Redesigning a Minibinder Against IscA, One Candidate at a Time

The target is IscA, an iron-sulfur cluster assembly iron-binding protein from Bacillota, and the binder is a minibinder of 91 residues.

Target sequence: MIVITEKAINFLNKKGRREVIIEYPEYRASCECAFVQVPEIFAKKPKTEENYCKTVVDGVEVFLSKQVALPAENDVTIDLDSFLGIKSLTVSGFKSED

Starting binder sequence: SRALERLFLRQARIVDESDYSPEELISRILRLRRKEGLPEPHAVALLAVLAERFGEEYKELLREVMGKISPESVRAMMRLLERYREEKRRN

The two are predicted to dock like this:
């Protein structure tokens, strides 16, 4: 199950955005030695929807990449992180591929 | 450490050369802080690479961030940036 925290919803509302993408980062293979990456989240629309499974959670359109498997045993959580006043969406609950 | 410097240099190249938007790159930097334990000076150095690439709006963001870190972190950040600039000149 995918859940979104109140902080993440408020952030999306402030940006006027109701769509997010969960996927593996495109640049990982050229920049990562033999490392396994976890999925990441971006506040944007996909260019095409055919590579994504769409679901709506609390009024937010969540586009999950078909390459990303939802865990059966726990929730995937969309939350908000802050670093020195800079805000960014986070996603957790996936198994590490390290 | 050497492993940490190598991580920084790879990530700086991504920030400098990738097709990601500045907003996506900021999200990446924050994820490196949270998931990989990237130290504060390294994260701020990546923000500095981003600001140099994407202009005044992000330079203003960097100035705000720079006002919140210690002089020691500023020095560490500057050494990392110098290291990245040297790496760019060799490639």
């Amino acid at each position: 199950m995918i859940v979104i925290t109140e902080k993440a919803i408020n952030f999306l509302n402030k940006k006027g955005r109701r769509e997010v993408i969960i996927e593996y980062p495109e640049y990982r293979a050229s920049c990562e030695c033999a490392f396994v990456q976890v999925p990441e989240i971006f506040a944007k629309k996909p260019k095409t929807e055919e590579n994504y499974c769409k679901t709506v959670v609390d009024g937010v359109e969540v586009f999950l990449s078909k390459q990303v498997a939802l865990p059966a045993e726990n929730d995937v959580t969309i939350d908000l992180d802050s670093f020195l006043g800079i805000k960014s969406l986070t996603v957790s609950g996936f198994k590490s591929e390290d | 450490s050497r492993a940490l410097e190598r991580l920084f240099l790879r990530q700086a190249r991504i920030v400098d050369e990738s097709d990601y938007s500045p907003e996506e790159l900021i999200s990446r930097i924050l994820r490196l802080r949270r998931k990989e334990g990237l130290p504060e000076p390294h994260a701020v150095a990546l923000l500095a690479v981003l600001a140099e690439r994407f202009g005044e709006e992000y330079k203003e963001l960097l100035r705000e961030v720079m006002g919140k870190i210690s002089p020691e972190s500023v020095r560490a950040m500057m050494r990392l940036l110098e290291r990245y600039r040297e790496e760019k000149r060799r490639n």

Structures and verdicts on binding alike are computed, not measured: each verdict rests on how the interface scores in a predicted complex.

1. The first candidate carries four mutations: lysine in place of Tyr20, proline in place of Arg31, serine in place of Arg33 and glutamate in place of Leu47. It scores far below the starting design, which remains the working design. In that design, loop residue Tyr20 packs on the target's Tyr27 and hydrogen-bonds to the backbone of the target's Glu26 and Tyr27. On helix 2, Arg31 forms a salt bridge with the target's Glu40 and Arg33 packs on its Phe83; on helix 3, Leu47 packs on its Ile86. With all four changed, the model finds no reliable placement for the binder. Proline tends to disrupt helices, which may contribute, but the four effects cannot be separated.

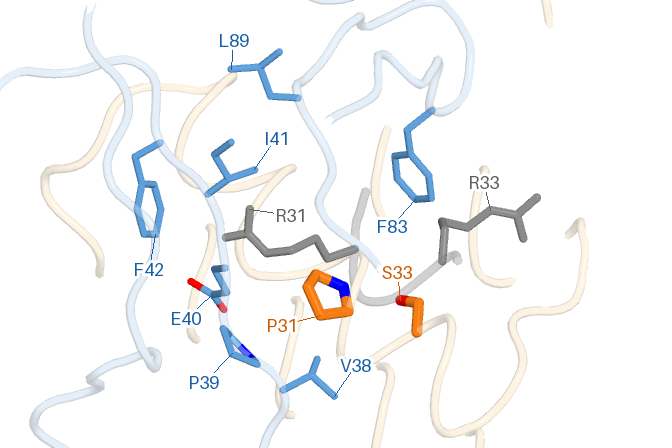
Proline in place of Arg31 and serine in place of Arg33, near the target's Glu40, Phe42 and Phe83; the old side chains are gray, the new ones orange and the target's residues blue. Dashes in these pictures mark polar contacts in a single prediction; the description keeps to bonds found in a majority of the models.

2. Next come alanine in place of Ser27 (helix 2), isoleucine in place of Leu47 (helix 3), alanine in place of Val65 (helix 4) and methionine in place of Ile69 (the loop after it). This candidate scores above the working design and replaces it. Ser27 had hydrogen-bonded to the target's Ser88; Ala27 packs on the target's Phe42 instead. Ile47 stays on Ile86, Ala65 on Leu84 and Ile86, and Met69 on Leu84. Elsewhere, Leu61 loses its packing on Ile86, and Lys68 its hydrogen bond to the backbone of Leu84. Swapping a polar group for a nonpolar one beside Phe42 may help, though no single mutation can claim the gain.

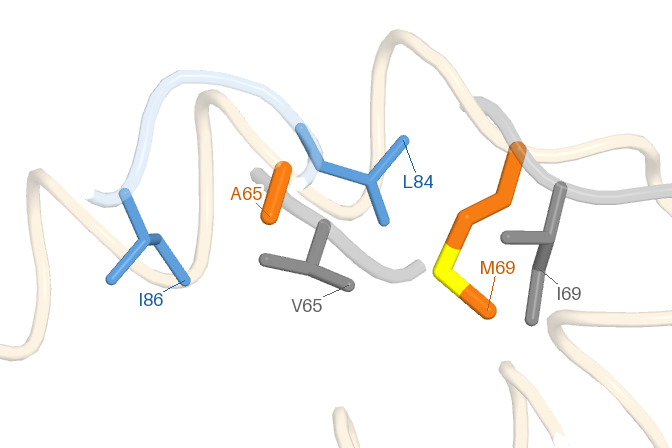
Alanine in place of Val65 and methionine in place of Ile69, beside the target's Leu84 and Ile86.

3. A single mutation follows on helix 3, leucine in place of Ile47. By the model, this candidate is less likely to bind, and the working design keeps Ile47. The isoleucine packs on the target's Ile86; the leucine packs there too and also reaches Phe83. The extra contact therefore does not explain the lower score. Since the two side chains are equally nonpolar, the difference may lie in their shape.

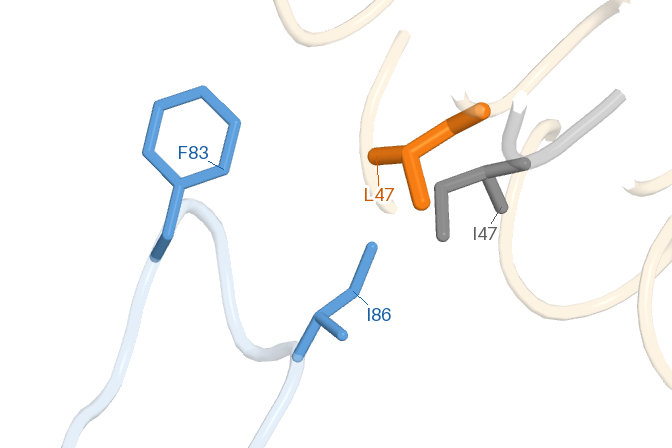
Leucine in place of Ile47, with the target's Phe83 and Ile86.

4. Here arginine stands in place of Glu23, proline in place of Glu36 and tyrosine in place of Glu40. The candidate scores far below the working design, which is unchanged. Glu23 and Glu36 lie on helix 2, the first only grazing the target's Arg17, the second packing on its Phe35. Glu40, on helix 3, packs on the target's Phe83 and Leu84. None of these contacts survives in a trustworthy predicted complex. An arginine near Arg17 would set like charges against each other, one possible cause among three changes made together.

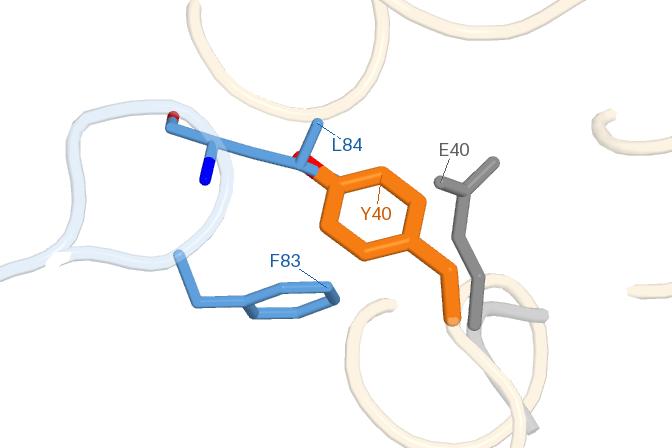
Tyrosine in place of Glu40, laid onto the earlier design's pose, near the target's Phe83 and Leu84.

5. Four mutations arrive together: glutamine in place of Leu7, phenylalanine in place of Leu30, aspartate in place of Glu40 and glutamate in place of Val44. The model rates this candidate much less likely to bind, so the working design stands. Leu7, on helix 1, has no lasting contact with the target. Leu30, on helix 2, packs on the target's Asp81, Phe83, Ile86 and Ser88, while Glu40 and Val44 on helix 3 both meet Phe83. The predicted placement becomes unreliable. A charged glutamate at position 44 suits the nonpolar Phe83 poorly, which may be part of the trouble.

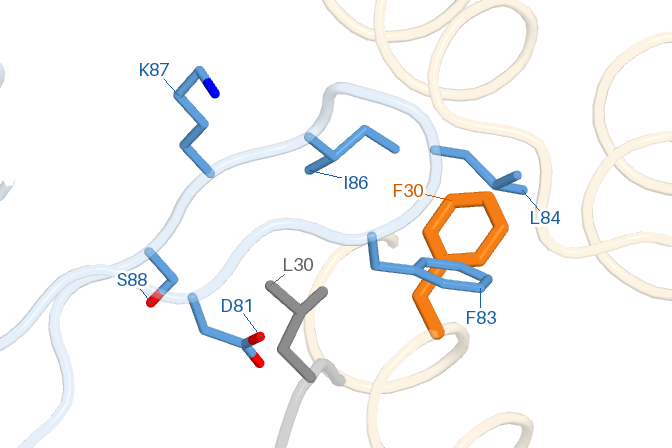
Phenylalanine in place of Leu30, laid onto the earlier design's pose, near the target's Asp81, Phe83, Ile86 and Ser88.

6. Lysine in place of Gly67, near the end of helix 4, is the only mutation in this candidate. It scores level with the working design and is not carried forward. Neither the glycine nor the lysine makes a lasting contact with the target, which probably accounts for the small effect.

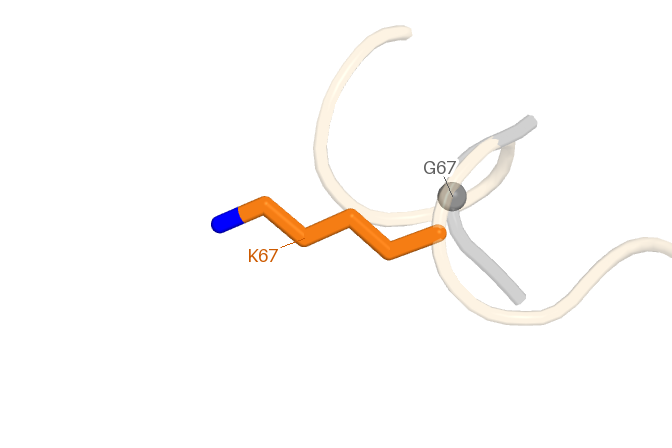
Lysine in place of Gly67, with no target residue close enough to be drawn.

7. This candidate has methionine in place of Leu7, phenylalanine in place of Glu36 and methionine in place of Glu40. It scores below the working design, which stays as it was. Position 7 makes no lasting contact before or after. On helix 2, Phe36 keeps the packing on the target's Phe35 and adds Cys33; on helix 3, Met40 rests on Phe83 and Leu84 just as Glu40 did. The listed contacts are kept or extended, so they do not explain the drop.

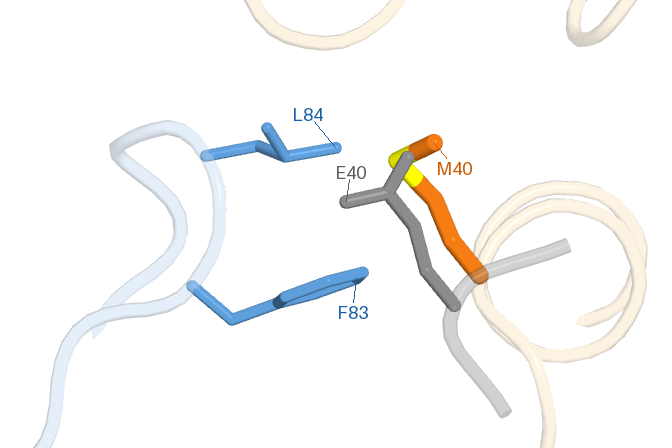
Methionine in place of Glu40, with the target's Phe83 and Leu84.

8. Methionine replaces Leu30, asparagine Arg31, phenylalanine Glu36 and serine Lys68. Together they leave the candidate less likely to bind, by the model, and the working design is retained. Met30 gains the target's Ser82 but loses Phe83. Asn31 still packs on and hydrogen-bonds to the target's Glu40, but the salt bridge is gone, as is Arg31's packing on Tyr27. Phe36 merely grazes Cys33 and Ala34, and on helix 4 Ser68 has only a glancing touch on Leu84, where Lys68 had packed. The binder's Arg28 newly packs on Phe42. Losing the positive charge opposite Glu40 is a plausible cost, though not an isolated one.

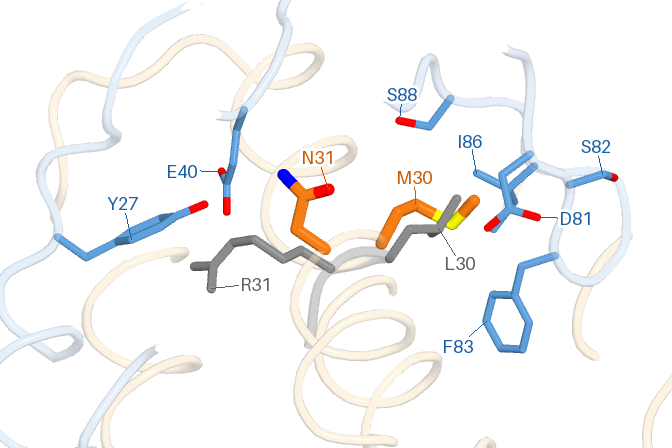
Methionine in place of Leu30 and asparagine in place of Arg31, near the target's Tyr27, Glu40, Ser82 and Phe83.

9. The mutations now are leucine in place of Glu23, methionine in place of Leu30 and valine in place of Ala43. This candidate scores above the working design and becomes the new one. On helix 2, Leu23 packs on the target's Lys15, where Glu23 had only brushed Arg17, and Met30 keeps all of Leu30's contacts while adding Ser82. On helix 3, Val43 remains on Phe83. The whole pose shifts: Arg33 gains a salt bridge with the target's Asp81 and Leu61 packs on Ile86, while Val44 leaves Phe83, and Ala65 and Met69 leave Leu84. Added nonpolar surface at positions 23 and 43 may help, but the three mutations were not tested apart.

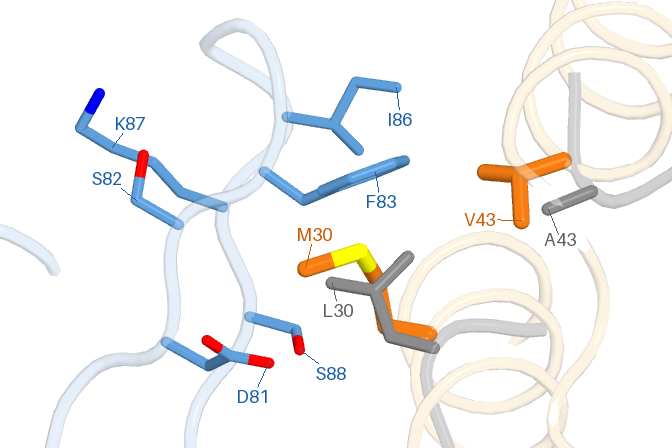
Methionine in place of Leu30 and valine in place of Ala43, near the target's Asp81, Ser82, Phe83 and Ile86.

10. Glutamate in place of Arg75, on helix 5, reverses a charge. The score is about the same, and the working design keeps its arginine. Neither residue makes a lasting contact with the target, so a charge here probably has little to act on.

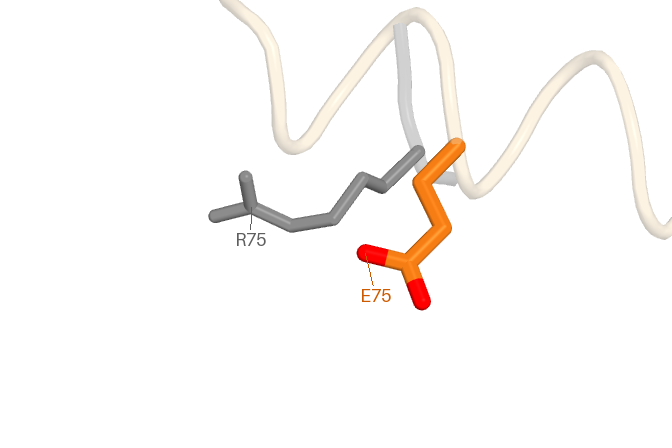
Glutamate in place of Arg75, with no target residue close enough to be drawn.

11. Another lone charge reversal places glutamate in place of Arg10, on helix 1. This time the candidate scores far below the working design, which is kept. Arg10 has no lasting contact with the target in the working design, yet with Glu10 the model can no longer place the binder reliably. The contacts offer no explanation; they show only that a residue can matter to the prediction without an evident partner.

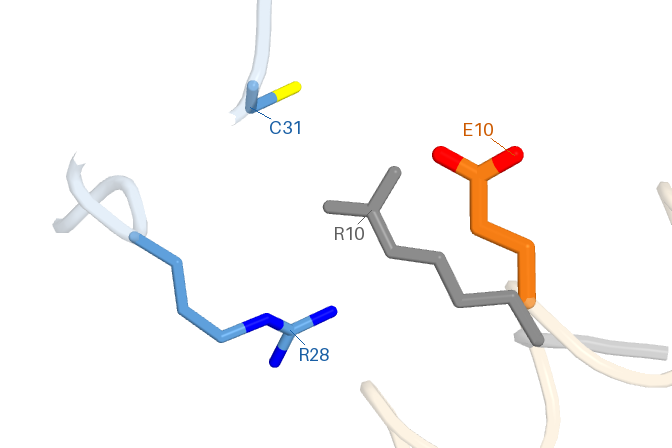
Glutamate in place of Arg10, laid onto the earlier design's pose, near the target's Arg28 and Cys31.

12. Threonine in place of Ala27 is tested alone on helix 2. It makes no real difference to the predicted binding, and Ala27 stays in the working design. The alanine here lightly touches the target's Phe42 and Ser88, whereas the threonine packs on Phe42. Both are small, which may be why the position accepts either.

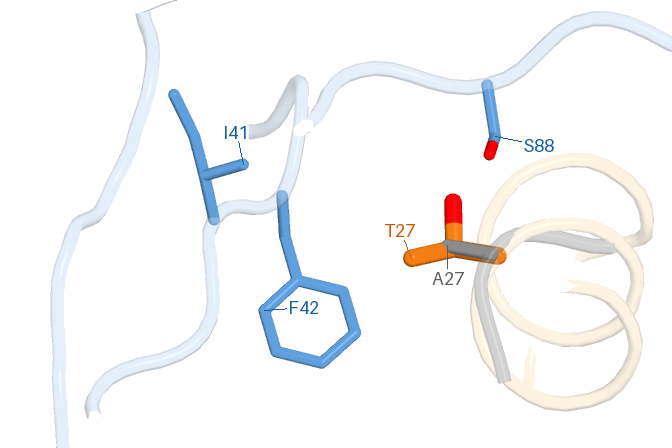
Threonine in place of Ala27, with the target's Ile41, Phe42 and Ser88.

13. This candidate combines tyrosine in place of Arg10, aspartate in place of Ile26, tyrosine in place of Arg31 and leucine in place of Ala65. By the model it is much less likely to bind, and the working design is untouched. Arg10 lacks a lasting target contact; Ile26, on helix 2, skims the target's Ile86 and Lys87; Arg31 holds its salt bridge with Glu40; Ala65, on helix 4, packs on Ile86. No dependable pose remains. Tyrosine cannot offer Glu40 the positive charge that arginine does, but the blame cannot be divided among the four.

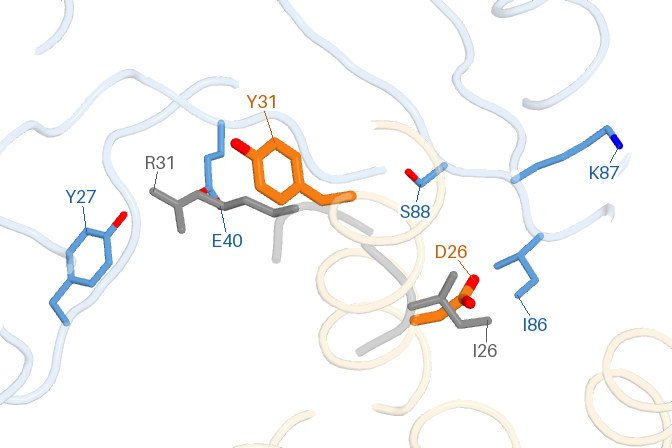
Tyrosine in place of Arg31 and aspartate in place of Ile26, laid onto the earlier design's pose, near the target's Glu40, Ile86 and Lys87.

14. Lysine in place of Arg31 changes that helix 2 position by itself. The candidate scores on a par with the working design, which keeps the arginine. Arg31 packs on and forms a salt bridge with the target's Glu40. Lys31 still packs on Glu40, adds Phe42, and hydrogen-bonds to the backbone of Ile41, while Ala27 now packs on Phe42. Both side chains bring a positive charge near Glu40, a likely reason the exchange is tolerated.

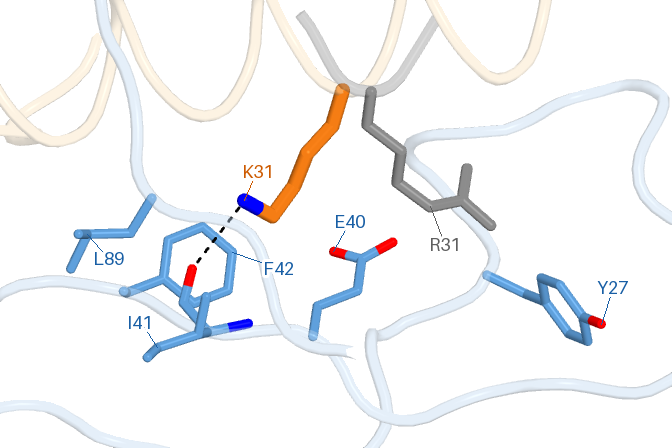
Lysine in place of Arg31, near the target's Glu40, Ile41 and Phe42.

15. Aspartate in place of Ser21, in the loop before helix 2, is again a single mutation. It scores above the working design and is carried forward. Ser21 had no lasting contact with the target; Asp21 forms a salt bridge with the target's Arg17. Ala27 and Arg28 also pack on Phe42. Pairing opposite charges at Arg17 is the likeliest source of the gain, and here no other mutation competes for the credit.

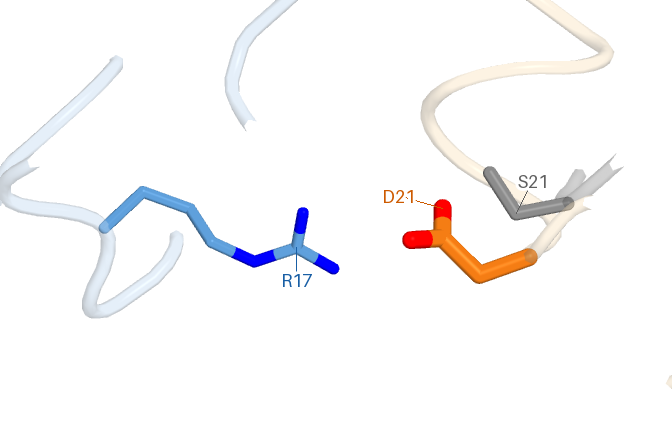
Aspartate in place of Ser21, with the target's Arg17.

16. Four positions change at once: serine in place of Asp21, glutamate in place of Leu23, serine in place of Ala27 and alanine in place of Val43. The candidate scores far below the working design, which stands. Ser21 loses the salt bridge with Arg17, Glu23 no longer packs on Lys15 and Arg17, and Ser27 only grazes Phe42 and its neighbors. Ala43 still packs on Phe83. Salt bridges from Arg33 to Asp81 and from Glu57 to Lys15 also vanish, and Arg28 moves from Phe42 to Tyr27. Val44 regains Phe83 and Ala65 regains Leu84, without rescuing the score. Leaving Arg17 without its charged partner probably costs something, but the shares of the other three are unknown.

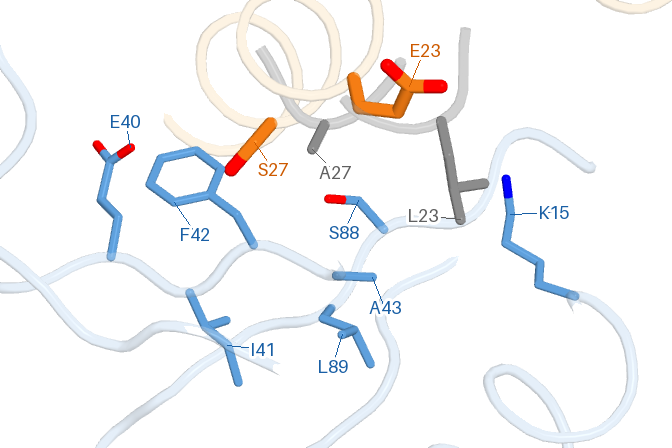
Serine in place of Ala27 and glutamate in place of Leu23, near the target's Lys15, Phe42 and Ser88.

The best design overall is the candidate with Asp21, and the model scores it far above the starting design.

Best binder sequence: SRALERLFLRQARIVDESDYDPLELIARIMRLRRKEGLPEPHVVALIAVLAERFGEEYKELLREAMGKMSPESVRAMMRLLERYREEKRRN

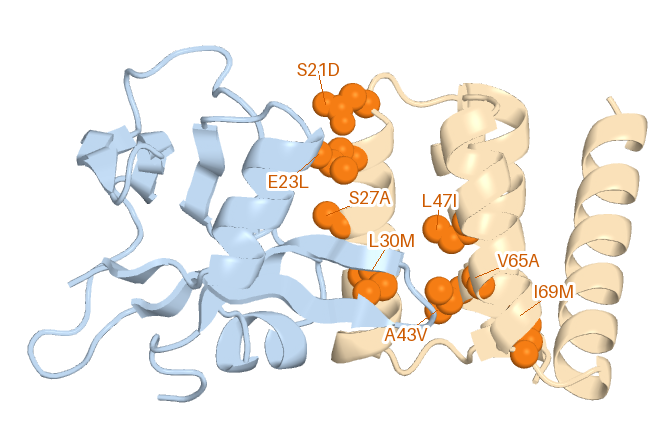
The whole complex, with the target pale blue, the binder pale orange, and the side chains that differ from the starting design shown as orange spheres.

What IscA Asks of a Binder

The predictions favor a binder whose helix 2 and the loop before it carry charges matched to the target's, around a nonpolar center. The clearest lesson is at position 21, where a negative side chain pairs with the target's Arg17. Position 31 should keep a positive one for Glu40: arginine and lysine score alike, while proline, asparagine and tyrosine appear only in weaker candidates, always with other mutations. Arg33 and Arg34 both form salt bridges with Asp81, and Glu24 pairs with Lys44.

The nonpolar center covers Phe42, Phe83 and Ile86. Position 27 wants something small, with alanine and threonine equivalent. Position 47 favors isoleucine over leucine, even though leucine touches more. Leucine at 23, methionine at 30 and valine at 43 came in together with a gain, so their separate worth is open; methionine at 30 also appears in a weaker candidate. Glu40 of the binder is best left alone, since tyrosine, aspartate and methionine there all came in groups that scored lower.

What to avoid, on these predictions, is proline within helix 2, charge facing Phe83 or Ile86, and reversing the charge of Arg10, though only the last was tested alone. Positions 67 and 75, far from the target, offer little to gain.